Redesigning a minibinder for a bacterial CBS domain protein

The surface this binder covers is a patch of helices and loops on a bacterial CBS domain-containing protein, where greasy side chains lie among charged and polar ones. Nothing here has been tested at the bench: every structure and every effect on binding is a computed prediction.

The target: MLVKDFMKTEFRTVAEAMPIPELAKLFITEKEEGYPVVNAHQEIVGFVTVRDLLQAFLPNYIRNISDFFDYSDNFGYLEIFYMRGRGNLFIVEDIMNYNVLAISGEASLTKALVIMFLNKINTLPVLRGPKILGIIRQRDIISVLFEGS

The starting binder, 92 residues long: SIFKNLPDDVIKKALEKSRGILPYPIRGPITIKLVQIISKGEDLDFEEVYEELVKVLPKDDPKYEENKKLVYEFLEKFEKVAKEELAKKAAQ

Structure prediction before any mutation:
């Protein structure tokens, strides 16, 4: 069973110059946890996730939670409104991961699953050179295991 | 100091010219923290802003010292461009 046989070929990409408020709207309105980032030639240049967005715009203690420990219900106040109205100063390129973990369409589903587990990720772009052929997600692999196809 | 009450168009231009100095994954956290500092309106000098930015960096990163140097270079470039843009606006 090859990745290309189970990948989704209908997927959204985002431009590296996309303003952060536009990216945030996509995450709010769509069920995707991450998007491939492409240049003007539709070549992959990065990958951006909800975690990247939250980690970049939330207080530093979110990133270093092991250094701060409070069990109360009021643990950690989010002061995200400091950036209200200024998100447009930033673009996807500012927060994206330039080291894109990806897979070949000719790879086995097992290889995709191992990469996802070792790197604690749930989505891989399927590439041929700089071009994106599709997206393979952990839920696509679940379909193979339990739907009998 | 220059970091107090910067107009958004000046900040945008200065970020455009300076953000490339910062590598992933520190670019986002550092640039965003800088804008948060500016937005609070405290009158901090260059060294004070630099120290606040460095607090964002993970101290256990093998690249911690390298990253501190890059944050300093980023802030120098940001300040230079911001001063140039303010001077352009004053000449209007």
């Amino acid at each position: 069973m090859l990745v290309k046989d189970f990948m989704k070929t209908e997927f959204r990409t985002v431009a590296e110059a996309m303003p952060i408020p536009e990216l945030a709207k996509l995450f709010i309105t769509e069920k995707e946890e991450g998007y491939p980032v492409v240049n003007a030639h539709q070549e992959i240049v990065g990958f951006v996730t909800v975690r990247d967005l939250l980690q970049a715009f939330l207080p530093n203690y979110i990133r270093n939670i092991s250094d701060f420990f409070d069990y109360s219900d009021n643990f950690g106040y989010l002061e995200i409104f400091y950036m209200r109205g200024r998100g447009n100063l930033f673009i996807v390129e500012d927060i994206m991961n330039y080291n894109v973990l990806a897979i070949s369409g000719e790879a086995s589903l097992t290889k995709a699953l191992v990469i996802m587990f070792l790197n604690k990720i749930n989505t891989l772009p399927v590439l041929r050179g700089p071009k994106i052929l599709g997206i393979i997600r952990q839920r696509d692999i679940i379909s193979v295991l339990f739907e009998g196809s | 100091s220059i970091f107090k009450n910067l107009p958004d168009d000046v900040i945008k231009k200065a970020l455009e010219k300076s953000r490339g100095i910062l590598p992933y994954p520190i670019r986002g956290p550092i640039t965003i923290k800088l804008v948060q500092i500016i937005s609070k309106g405290e009158d901090l000098d260059f060294e004070e802003v630099y120290e606040e930015l460095v607090k964002v960096l993970p101290k256990d990163d093998p690249k911690y010292e390298e990253n501190k140097k890059l944050v300093y270079e980023f802030l120098e470039k940001f300040e230079k461009v911001a001063k140039e843009e303010l001077a352009k606006k004053a000449a209007q």

At the outset, the binder's second helix lays Ile32 and Val35 over a hydrophobic patch around the target's Phe90. Its first helix touches target Leu89 and forms salt bridges with Arg86 and Asp94, while a loop reaches Tyr98. Each variant is compared with the baseline, the best design up to that point. Replacements always refer to binder residues.

1. Where does the Arg19Ala, Ile32Phe variant stand relative to the baseline? Prediction: behind it. Baseline Arg19 forms a salt bridge with target Asp94 and hydrogen-bonds to the Leu89 backbone, while Ile32 rests on Ala56, Phe57 and Phe90. The variant cannot be placed reliably. Alanine gives up the polar contacts and phenylalanine may crowd the patch, but their effects cannot be separated.

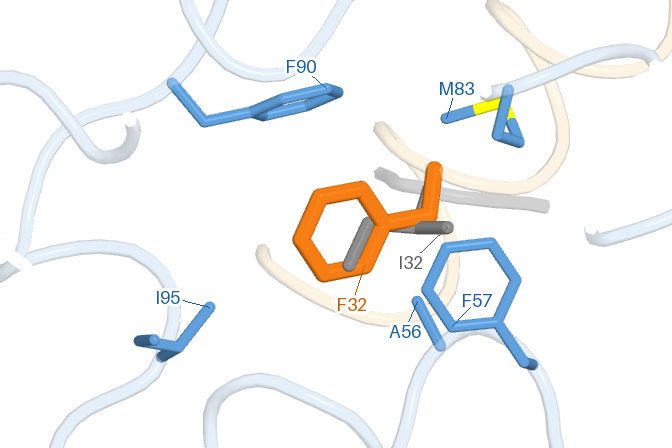
Ile32Phe near target Ala56, Phe57 and Phe90, with the old side chain gray, the new one orange and target residues blue. In every panel, a dashed line is a polar contact in that particular model; the description keeps to bonds found in a majority of the models.

2. Do Lys12Trp and Val35Tyr strengthen binding? Prediction: no, binding gets weaker. In the baseline, Lys12 leans on target Leu89, and Val35 sits against Met83, Leu89 and Phe90. No dependable bound structure emerges. Both newcomers are large aromatics, and a space that suits valine may be too tight for tyrosine.

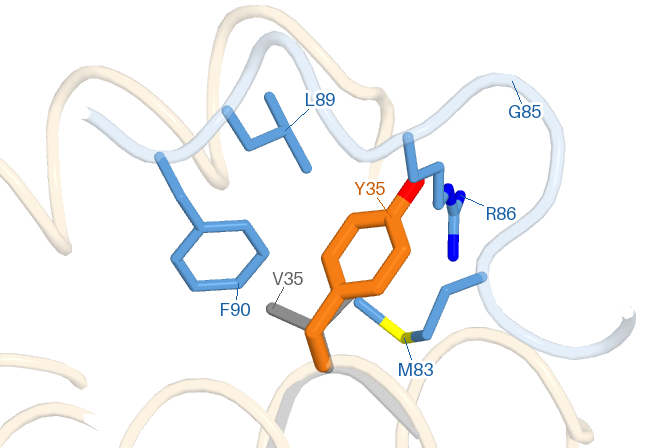
Val35Tyr, overlaid on the earlier pose, with target Met83, Leu89 and Phe90.

3. Would the Leu6Met, Arg19Lys, Ile32Glu variant outcompete the baseline? Prediction: no, it would plausibly lose by a wide margin. Leu6 only grazes target Arg86, and lysine preserves the charge that Arg19 offers Asp94. The likeliest culprit is Glu32, since burying a carboxylate against Phe57 and Phe90 would be costly. With the variant's position uncertain, that remains an inference.

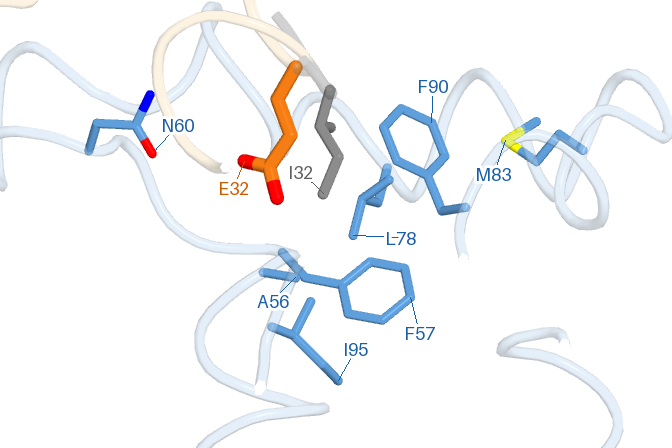
Ile32Glu with target Ala56, Phe57 and Phe90.

4. How should the Ile32Val, Asp45Ser variant be ranked against the baseline? Prediction: above it. Val32 keeps isoleucine's contacts with target Ala56, Phe57 and Phe90 and adds Met83. Position 45 has no lasting contact before or after. Elsewhere, binder Tyr24 gains a hydrogen bond to Asp52, while Arg19 loses its bond to the Leu89 backbone. A smaller hydrophobic side chain may let the helix settle better, though Ser45 could contribute indirectly. Both replacements join the baseline.

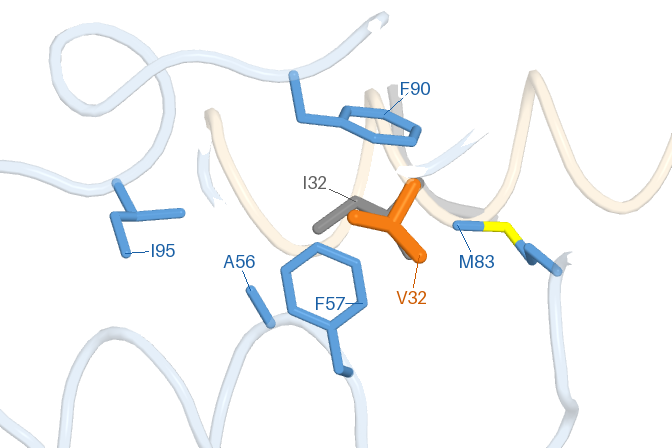
Ile32Val with target Ala56, Phe57, Met83 and Phe90.

5. On a budget that only covers improved binding, does Ile11Met, Val35Trp, Lys55His qualify? Prediction: it doesn't; binding drops sharply. Baseline Ile11 touches target Leu89, Val35 meets Met83 and Phe90, and the backbone of binder Lys55 hydrogen-bonds to Asn60. The variant finds no convincing placement. A big ring at position 35 again accompanies a loss, suggesting limited room, though neither ring is tested alone.

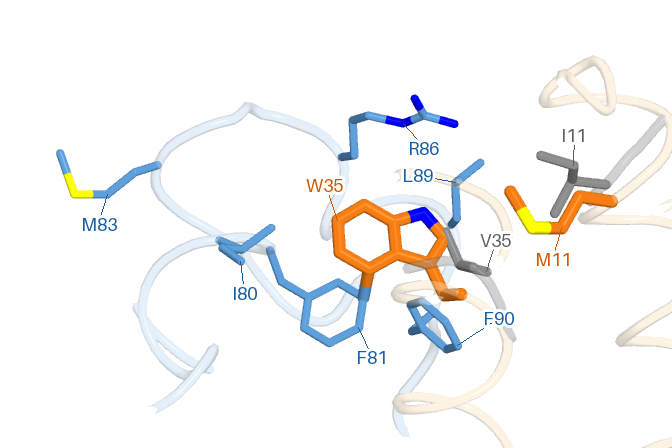
Val35Trp and Ile11Met with target Met83, Arg86, Leu89 and Phe90.

6. Where does the Arg19Gln, Thr31Leu variant stand against the baseline? Prediction: ahead of it. Gln19 gives up arginine's salt bridge with target Asp94 and merely brushes Glu93 and Asp94. Leu31, however, lies against Phe90 and Asp94, which threonine hardly reaches, and binder Leu15 also comes to rest on Phe90. Better hydrophobic coverage plausibly explains the gain, and the salt bridge appears dispensable. Both replacements are carried forward.

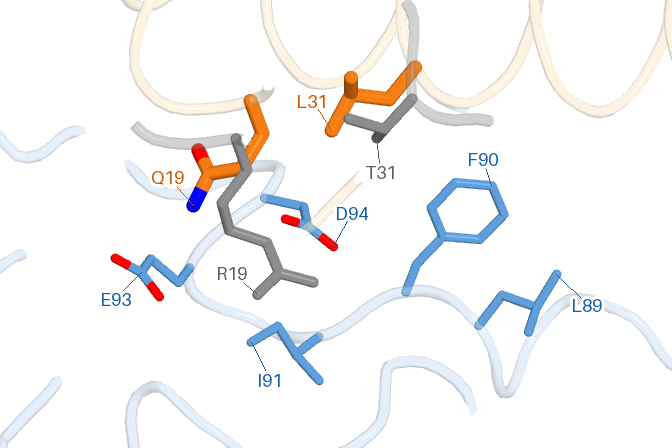
Arg19Gln and Thr31Leu with target Phe90, Glu93 and Asp94.

7. Do Tyr24Asn and Ser39Tyr strengthen binding? Prediction: no, binding gets much weaker. Tyr24 spans target Asp52, Met96, Asn97 and Tyr98; of these, asparagine keeps only Tyr98, adding a hydrogen bond to Glu93. Ser39 hydrogen-bonds to Arg86 and the Tyr82 backbone, whereas Tyr39 simply leans on Arg86 and Leu89. The binder shifts and Leu15 leaves Phe90. Either a smaller loop residue or a bulkier helix residue could be responsible.

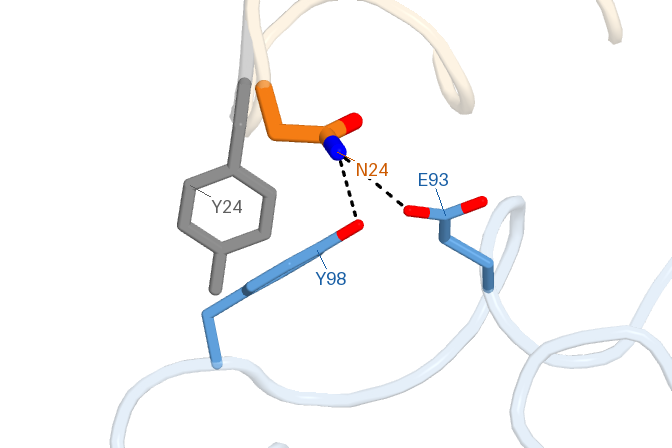
Tyr24Asn, with the old binder overlaid on the new pose, beside target Glu93 and Tyr98.

8. Would the Leu15Phe, Pro23Asn, Gln36Lys variant outcompete the baseline? Prediction: no, it would plausibly lose heavily. Baseline Leu15 touches target Phe90, Pro23 skims Tyr98, and Gln36 lies against Glu79 and Met83. The variant has no trustworthy bound arrangement, and the old contacts do not explain why. Removing proline might loosen the binder's loop.

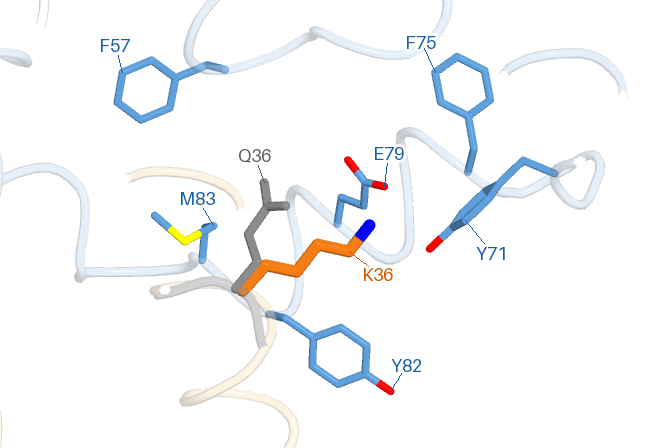
Gln36Lys, overlaid on the earlier pose, with target Glu79, Tyr82 and Met83.

9. How should the Leu15Tyr, Leu22Glu, Ile38Val variant be ranked against the baseline? Prediction: far below it. Leu22 and Ile38 make only glancing contact with target Tyr98 and Arg86, respectively, while Leu15 rests on Phe90. The model cannot settle on a placement. A hydroxyl beside that greasy patch may be unwelcome, or the other replacements may disturb the binder's own packing.

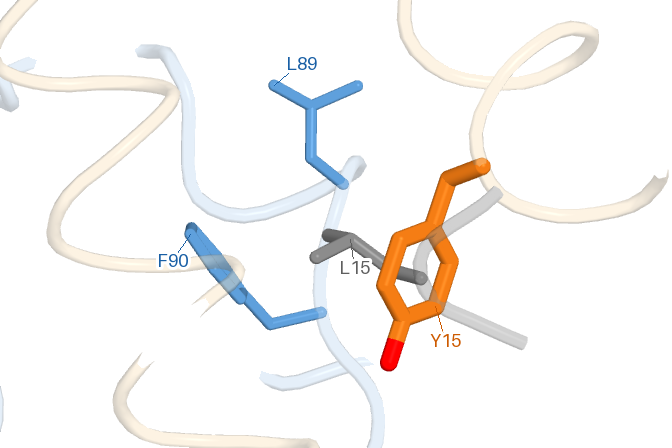
Leu15Tyr with target Leu89 and Phe90.

10. If only better binding is worth paying for, does Lys12Gly, Gly28Phe, Ser39Gly qualify? Prediction: it doesn't; binding falls steeply. Gly28 comes close enough to target Asp94 for their backbones to hydrogen-bond, leaving little apparent room for a ring. Gly39 cannot supply serine's hydroxyl, and although Lys12 scarcely meets Leu89, both new glycines could weaken their helices. No reliable complex is available to distinguish these explanations.

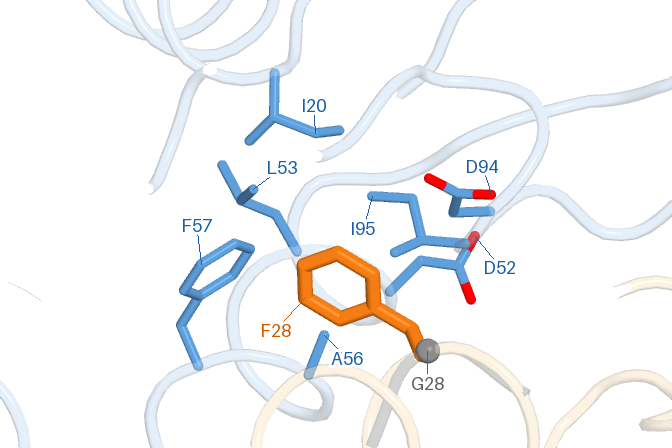
Gly28Phe, overlaid on the earlier pose, with target Ala56, Phe57, Asp94 and Ile95.

11. Where does the Pro29Tyr, Val32Pro variant stand relative to the baseline? Prediction: far behind it. Pro29 sits against target Gln55 and Ala56, and Val32 covers the central hydrophobic patch. The variant's docking is unresolved. Proline lacks the backbone NH that a helix needs beyond its first turn, so Pro32 may distort the main binding helix, while Tyr29 adds considerable bulk.

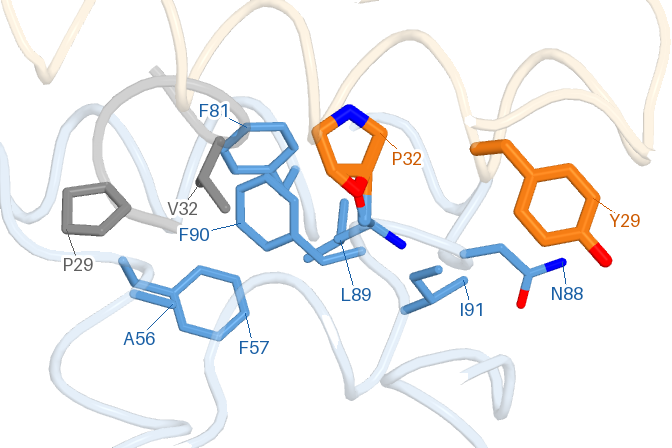
Val32Pro and Pro29Tyr with target Ala56, Phe57 and Phe90.

12. Do Leu15Phe, Tyr24His and Pro29Phe strengthen binding? Prediction: no, binding gets far weaker. These replacements alter the contacts with target Phe90, the Asp52 and Tyr98 region, and Gln55 and Ala56, respectively, and no credible pose results. This is another loss with an aromatic replacing Pro29. Proline may be valuable for starting the helix compactly, but no variant isolates it.

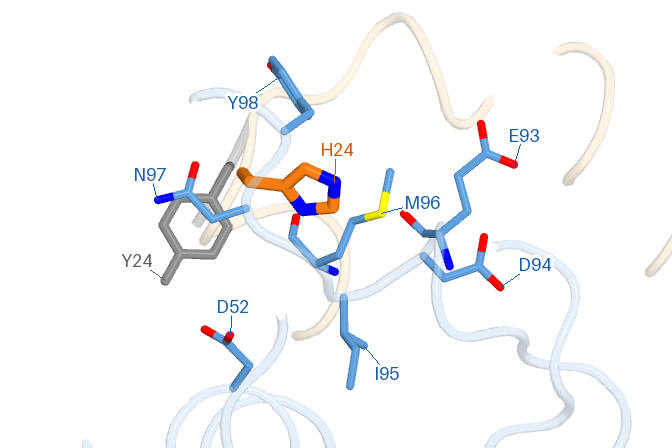
Tyr24His, overlaid on the earlier pose, with target Asp52, Met96, Asn97 and Tyr98.

13. Would the Tyr24Phe, Val56Ala, Leu57Glu variant outcompete the baseline? Prediction: no, it would plausibly lose by a long way. Phe24 lacks the hydroxyl for bonding to target Asp52 and retains only Tyr98. Binder position 56 trades a backbone hydrogen bond to Arg63 for a faint touch on Asn60, and Glu57 loses leucine's slight contact with Arg63. Binder Leu15 also slips off Phe90. The loss may reflect this widespread thinning of the interface.

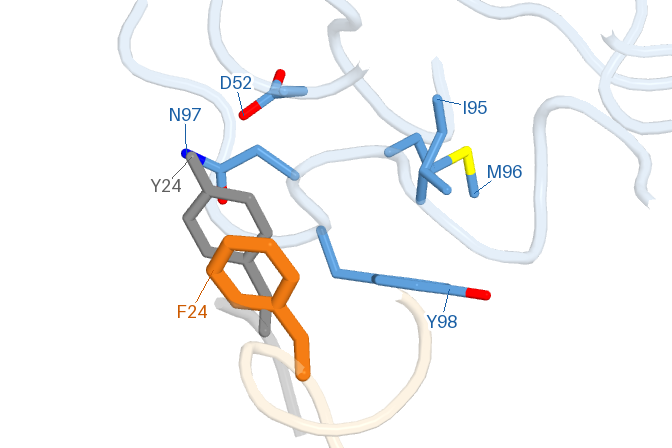
Tyr24Phe with target Asp52, Met96, Asn97 and Tyr98.

14. How should the Leu15Phe, Tyr24Leu, Gln36Lys variant be ranked against the baseline? Prediction: above it. The binder shifts, and Lys36 leaves glutamine's contact with target Glu79 to hydrogen-bond with Asn60 and the backbones of Gln55 and Leu58, its stem lying along Tyr82 and Met83. Leu24 gives up Asp52 and rests on Glu93 and Tyr98, while Phe15 only grazes Leu89 and Phe90. Binder Gly28 loses its backbone bond to Asp94. Lysine's new bonds look attractive, yet Phe15 and Lys36 also appear in variant 8, so any benefit seems to depend on the neighbouring loop. All three replacements enter the baseline.

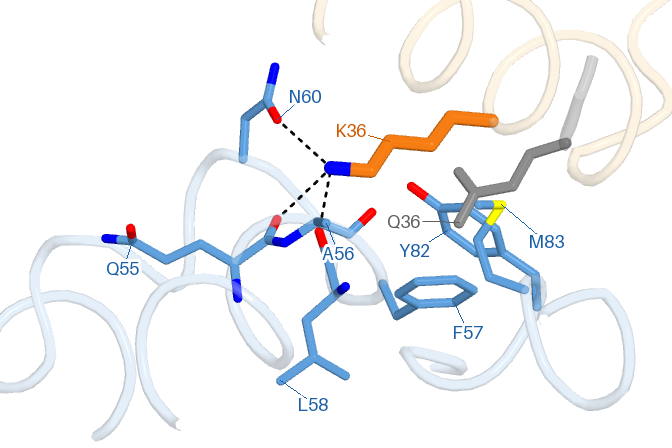
Gln36Lys with target Gln55, Leu58, Asn60, Tyr82 and Met83.

15. With funds only for variants that bind better, does Lys36Ser, Ile38Leu qualify? Prediction: it doesn't; binding goes down a great deal. Serine is too short to reproduce lysine's reach to target Gln55, Leu58 and Asn60, and the variant cannot be positioned with confidence. Since Ile38 has only marginal contact with Arg86, losing Lys36 is the likelier cause, although Leu38 could affect the fold.

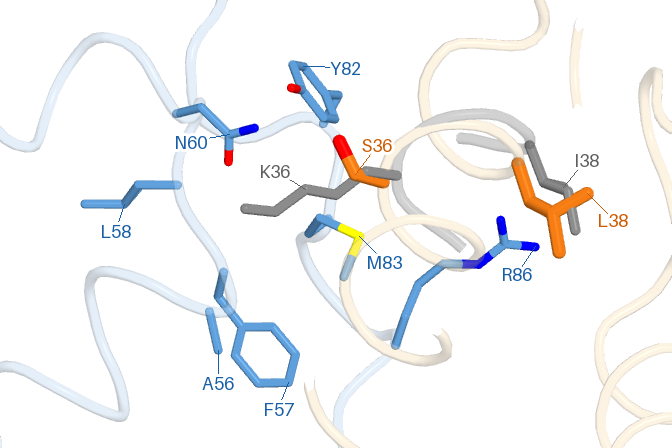
Lys36Ser and Ile38Leu, overlaid on the earlier pose, with target Leu58, Asn60, Tyr82 and Arg86.

The best design overall is variant 14, predicted to bind far better than the start, with a confidently modelled interface. It carries Leu15Phe, Arg19Gln, Tyr24Leu, Thr31Leu, Ile32Val, Gln36Lys and Asp45Ser.

Its sequence: SIFKNLPDDVIKKAFEKSQGILPLPIRGPILVKLVKIISKGEDLSFEEVYEELVKVLPKDDPKYEENKKLVYEFLEKFEKVAKEELAKKAAQ

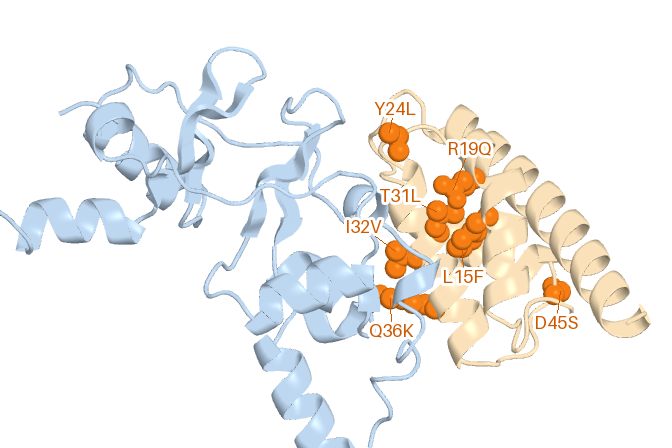
The final complex, with the target pale blue, the binder pale orange and side chains that differ from the start shown as orange spheres.

What does this target want? The predictions favor compact hydrophobic residues at binder positions 32 and 35, covering target Ala56, Met83, Leu89 and Phe90. Beside them, they favor a long hydrogen-bond donor, Lys36, reaching Asn60 and the nearby backbone, and a small polar Ser39 bonding to Arg86. The first helix adds Asp8 for a salt bridge to Arg86 and Ile11 against Leu89, while Leu24 and Pro25 give Tyr98 a nonpolar partner. Contacts with target Asp52 and Asp94 appear negotiable.

The predictions disfavor aromatic rings at binder positions 28, 29, 32, 35 and 39, a negative charge or proline at 32, new glycines in the helices, and shortening Lys36. Because every variant combines replacements, these preferences are inferences, and a residue that accompanies a loss in one combination can belong to a gain in another.